# Editing a minibinder against a Eubacteriales carrier domain

The surface this binder covers is a mostly helical patch of a carrier domain-containing protein from Eubacteriales. It mixes hydrophobic side chains with charged ones and takes in neighbouring loops. The binder has 92 residues.

Target sequence: MKDTSKIVLDIISNIVLKKKRKLVKPEAKLREDLGLDSIKMIAISAMLIESGIDVNSTDNNVDLSRIETIQDVIDIADEIVNKGK

Starting binder: DVEGDLEEEVREALRFALDYFRRNARESGGSSIISIALEAAALAFRAIREAFRQHHHEEGEDFDFSEFLDSEEIRELFREFLREIREIIRRH

Every structure and outcome here is computed, with nothing measured in a laboratory. Each round edits the template, meaning the best design so far, and is compared with it.

## Round 1: Glu67 to Leu and Arg75 to Ser

Problem: What follows from changing Glu67 to Leu in binder helix 3 and Arg75 to Ser in helix 4?

Solution: The result is a poorer predicted binder. Arg75 in the template forms a salt bridge with target Asp37 and rests on target Ile39, while Glu67 only grazes target Leu17. Serine lacks arginine's charge and reach, but the variant has no reliable modelled position, and neither edit can be singled out.

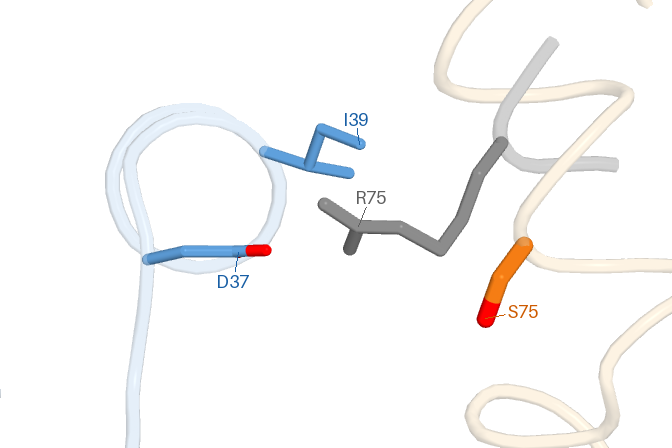
Arg75 to Ser near target Asp37 and Ile39, with the old side chain gray, the new one orange and target residues blue. Only one of the repeated predictions is pictured each time, with dashes for its possible hydrogen bonds; only those that persist from model to model count as bonds in the text.

## Round 2: Arg46 to Met and Arg49 to Ala

Problem: How does helix 2 respond to Arg46 to Met with Arg49 to Ala?

Solution: Predicted affinity falls. In the template, Arg49 pairs with target Glu50 and Arg46 lies just within reach of it. Removing both positive charges plausibly leaves that acid without a partner, though the new complex is too uncertain to show it.

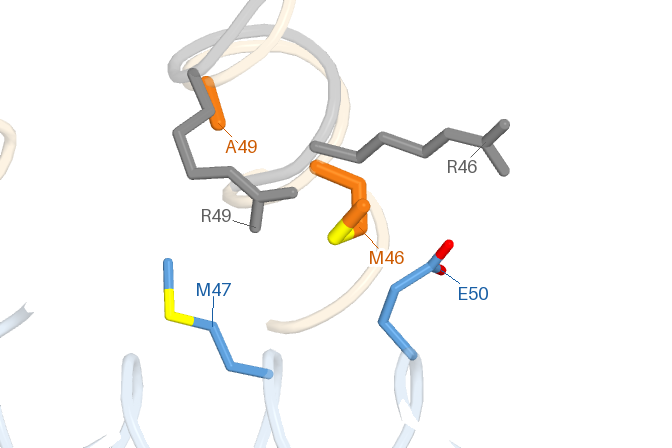
Arg46 to Met and Arg49 to Ala near target Met47 and Glu50.

## Round 3: Ala42 to Ile and Ser66 to Ala

Problem: What do Ala42 to Ile in helix 2 and Ser66 to Ala in helix 3 do together?

Solution: They are predicted to strengthen binding, and both enter the template. Binder Ile42 meets target Ala46, as the alanine did, with a larger hydrophobic side chain. Ser66 hydrogen-bonded to target Lys40 and the Ile15 backbone and lay against Val16 and Leu17; Ala66 packs against Ile15 and bonds to Lys40 through its own backbone.

Binder Ala41 now touches target Ile42, and Arg46 gains a salt bridge with target Glu50. Binder Leu82 leaves target Ile42, and Ser35 loses its bond to the target's Asn56 backbone. The credit belongs to the pair.

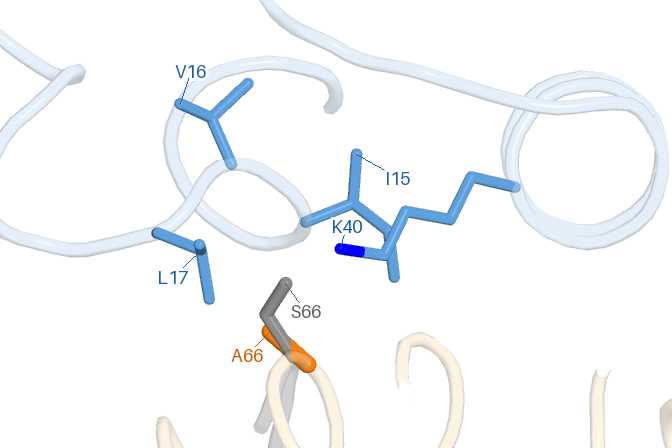
Ser66 to Ala near target Ile15, Val16, Leu17 and Lys40.

## Round 4: Phe45 to Ile

Problem: What happens with Phe45 to Ile, in helix 2?

Solution: Predicted affinity is about the same, and the template keeps Phe45. Either side chain covers target Ala43 and Ala46, suggesting that an aromatic ring is not essential there.

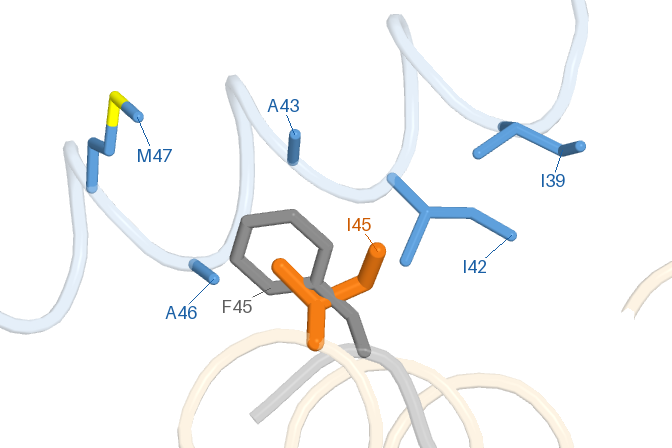
Phe45 to Ile near target Ile42, Ala43 and Ala46.

## Round 5: Ile42 to Met

Problem: How does Ile42 to Met, in the binder's helix 2, fare?

Solution: It is predicted to weaken binding. The isoleucine sits against target Ala46, whereas the methionine design cannot be placed with confidence. A long, flexible chain may fit this spot less well than a compact one.

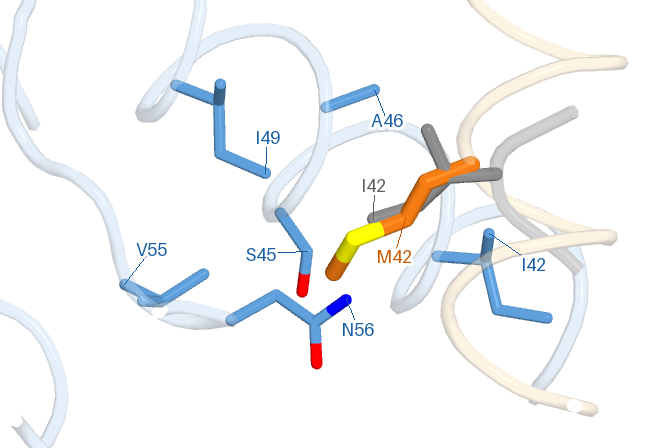
Binder Ile42 to Met near target Ile42, Ser45, Ala46 and Ile49.

## Round 6: Ser35 to Arg

Problem: What is the effect of Ser35 to Arg, early in helix 2?

Solution: This is a better predicted binder and becomes the template. Serine hydrogen-bonded only to target Asn56. Arginine keeps the bond made by its own backbone, bonds to the backbone of target Asn56 and Ser57, and lies along that loop as far as Thr58. Its reach and hydrogen-bond donors probably suit the exposed backbone.

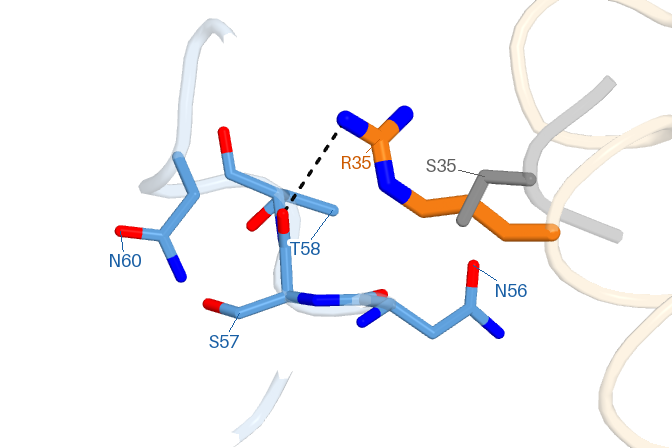
Ser35 to Arg near target Asn56, Ser57 and Thr58.

## Round 7: Ile74 to Val

Problem: What comes of Ile74 to Val, which shortens a helix 4 side chain by one carbon?

Solution: Predicted affinity rises, and Val74 is carried forward. Both residues merely brush target Ile39, so direct contact does not explain it. Binder Phe78 now reaches target Ser38, perhaps because the helix settles differently.

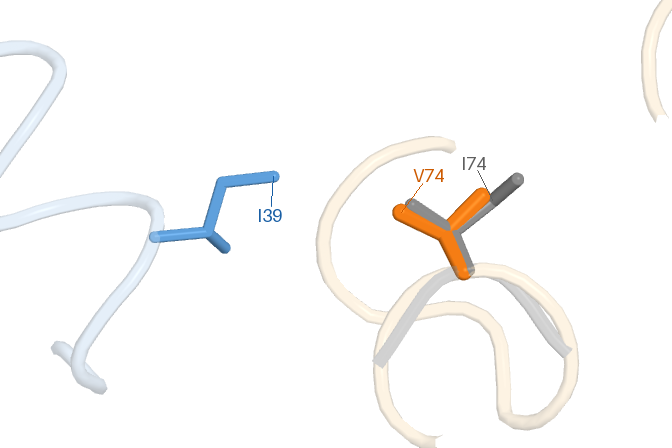
Ile74 to Val near target Ile39.

## Round 8: Arg49 to His

Problem: How does Arg49 to His, in helix 2, compare with the template?

Solution: It is a far poorer predicted binder. The salt bridge to target Glu50 disappears, and the shorter, mostly neutral histidine leans on target Met47 instead. Binder Leu69 also leaves target Ile39, and Phe78 leaves target Ser38 and Ile42. The arginine may help position the wider interface.

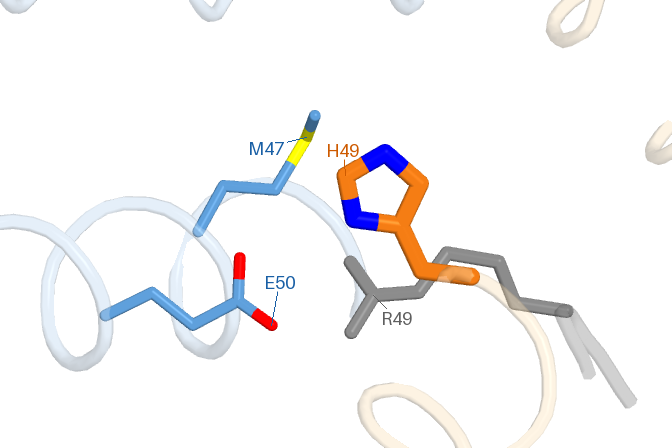
Arg49 to His near target Met47 and Glu50.

## Round 9: Phe45 to Leu and Arg46 to Leu

Problem: What if helix 2 takes both Phe45 to Leu and Arg46 to Leu?

Solution: Predicted affinity falls sharply. Position 45 shifts from target Ala43 and Ala46 to target Ile42 and Ala43. Leu46 touches target Ala46 and Glu50 but cannot replace the arginine's salt bridge to the latter. Binder Leu69 and Phe78 lose the same contacts as in round 8. The lost charge is a plausible cause, but neither edit is tested alone.

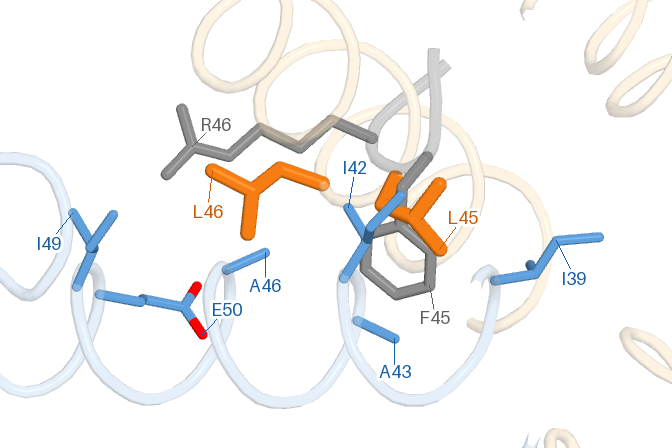
Phe45 to Leu and Arg46 to Leu near target Ile42, Ala43, Ala46 and Glu50.

## Round 10: Asp64 to Gln

Problem: What does Asp64 to Gln do in the loop before helix 3?

Solution: The edit is predicted to weaken binding. Aspartate sits at the fringe of target Lys18 and Arg21, while glutamine makes no lasting contact, and binder Phe78 slips off target Ser38. A negative charge may attract those basic residues even without close contact.

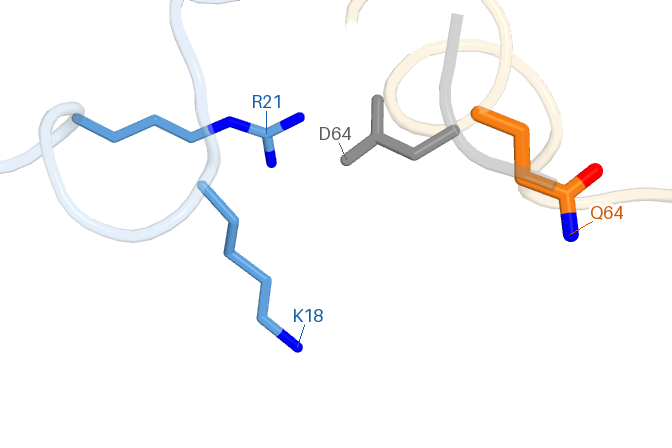
Asp64 to Gln near target Lys18 and Arg21.

## Round 11: Phe78 to Ala

Problem: What is the outcome of Phe78 to Ala, in helix 4?

Solution: Predicted affinity drops. The ring spans target Ser38, Ile39 and Ile42, but alanine reaches only Ile39, which binder Leu69 no longer touches. The smaller side chain probably leaves hydrophobic surface uncovered.

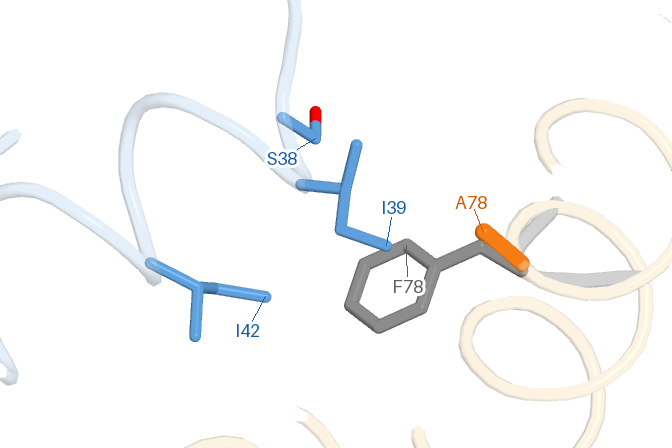
Phe78 to Ala near target Ser38, Ile39 and Ile42.

## Round 12: Glu67 to Lys

Problem: How does Glu67 to Lys, a charge reversal in helix 3, turn out?

Solution: It gives a poorer predicted binder. Glutamate now packs against target Leu17, which lysine hardly reaches. The lysine-rich stretch of target nearby may also disfavor a positive charge, though no direct repulsion is seen.

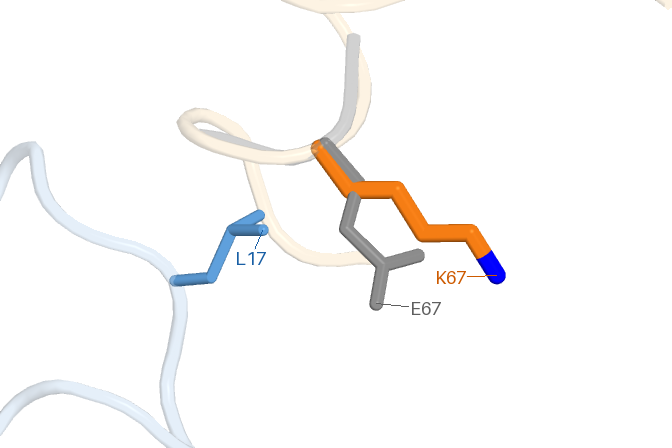
Glu67 to Lys near target Leu17.

## Round 13: Arg49 to His and Glu50 to Arg

Problem: What happens when Arg49 to His accompanies Glu50 to Arg, both in binder helix 2?

Solution: Binding is predicted to weaken greatly. His49 touches target Met47 and hydrogen-bonds to target Glu50, but that acid loses its salt bridges with binder positions 46 and 49. Binder position 50 makes no stable target contact with either residue, so its new charge supplies no substitute. The backbone bonds from binder Arg35 to target Asn56 and from Ala66 to target Lys40 also vanish.

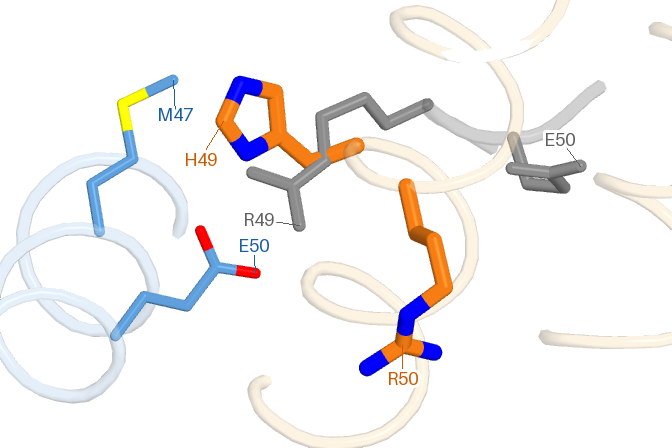
Binder Arg49 to His and Glu50 to Arg near target Met47 and Glu50.

## Round 14: Phe45 to Val

Problem: Where does Phe45 to Val, in helix 2, leave the design?

Solution: Predicted affinity declines. Valine touches target Ile42 and Ala43 but gives up Ala46, and binder Phe78 loses target Ser38, although Asp64 gains a salt bridge with target Arg21. Phenylalanine and isoleucine both reach Ala46 while valine and leucine do not, so covering it may be what matters.

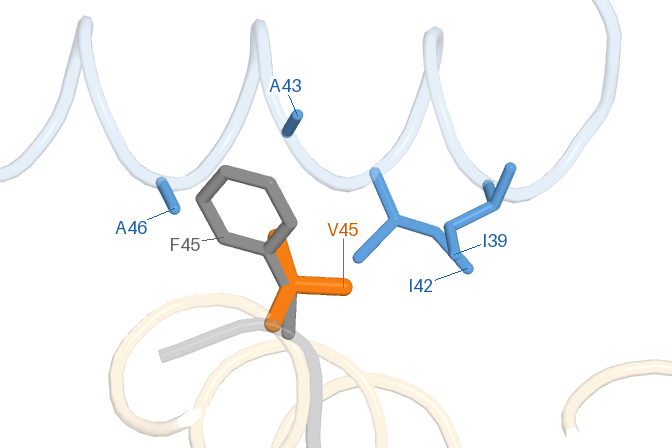
Phe45 to Val near target Ile42, Ala43 and Ala46.

## Round 15: Ile48 to Phe

Problem: What results from Ile48 to Phe, in helix 2?

Solution: The design is a much poorer predicted binder. Isoleucine only skims target Ile39, and phenylalanine finds no consistent target contact. Binder Leu38 gains target Ile42 while Phe78 loses target Ser38. These small shifts hardly explain so large a fall; the ring may disturb the binder's own packing.

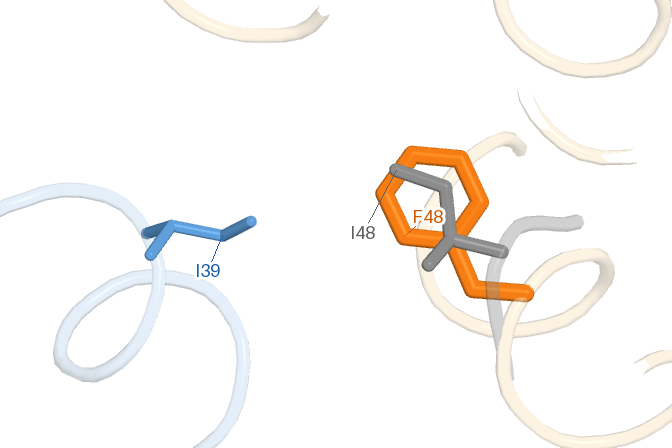
Ile48 to Phe near target Ile39.

## Round 16: Gly29 to Ser and Arg49 to His

Problem: How do Gly29 to Ser, in a binder loop, and Arg49 to His combine?

Solution: Predicted affinity falls steeply. Neither residue at position 29 holds a target contact. His49 gives up the salt bridge to target Glu50 and scarcely meets target Met47, while binder Leu69 and Phe78 lose contacts as in round 8. That round shows the histidine alone is enough for a large fall.

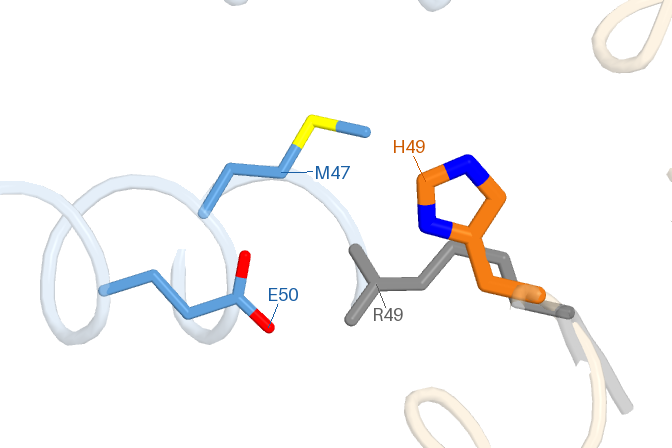
Arg49 to His near target Met47 and Glu50.

## Round 17: Leu38 to Met and Phe63 to Leu

Problem: What do Leu38 to Met in helix 2 and Phe63 to Leu in the following loop produce?

Solution: They make a better predicted binder, and both are kept. Leu38 rested on target Asn56, and the longer methionine reaches target Ile42 as well. Position 63 has no sustained target contact before or after. The added hydrophobic packing may help, but the two edits are not separated.

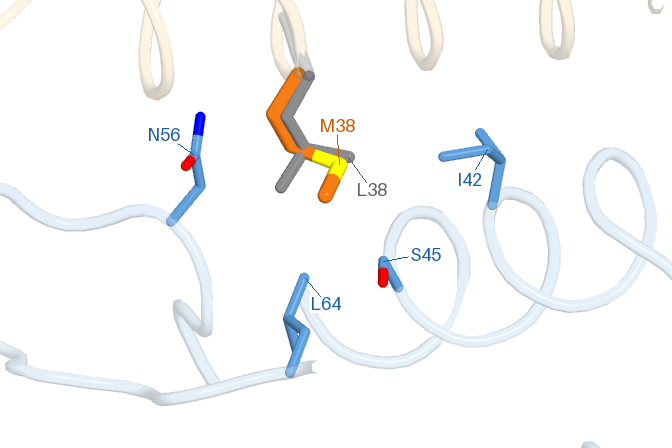
Leu38 to Met near target Ile42 and Asn56.

## The resulting design

The round 17 design is the best overall, a far better predicted binder than the start, with a confidently modelled interface. It carries Ser35 to Arg, Leu38 to Met, Ala42 to Ile, Phe63 to Leu, Ser66 to Ala and Ile74 to Val.

Final binder: DVEGDLEEEVREALRFALDYFRRNARESGGSSIIRIAMEAAILAFRAIREAFRQHHHEEGEDLDFAEFLDSEEVRELFREFLREIREIIRRH

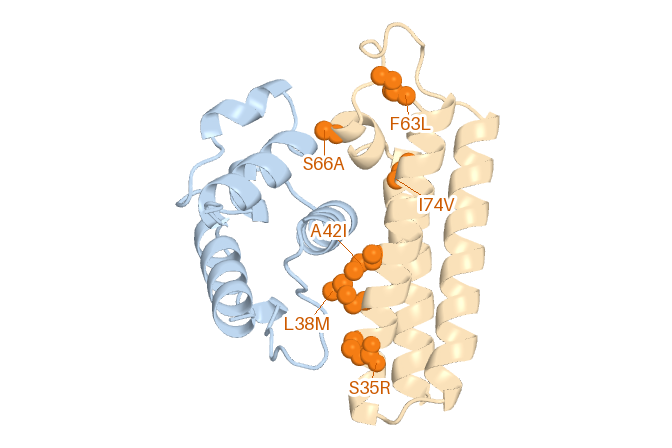
The whole final complex, with the target pale blue, the binder pale orange and side chains that differ from the start as orange spheres.

## What this target wants from a binder

The predictions favor hydrophobic cover over target Ile39, Ile42, Ala43 and Ala46. Binder Met38, Ala41, Ile42, Leu69 and the large Phe78 provide it, along with phenylalanine or isoleucine at position 45.

Around that patch they favor complementary charges: binder Arg49 and probably Arg46 facing target Glu50, and Asp64 near target Lys18 and Arg21. Binder Asp70 pairs with target Lys40 despite lying near Asp37, though it is never edited. At the edges, binder Arg35 follows the target loop from Asn56 to Thr58, and the small Ala66 and Glu67 meet target Leu17.

The predictions argue most strongly against histidine at binder position 49, phenylalanine at 48, and leucines at 45 and 46 together. They also disfavor methionine at 42, valine at 45, glutamine at 64, lysine at 67 and alanine at 78.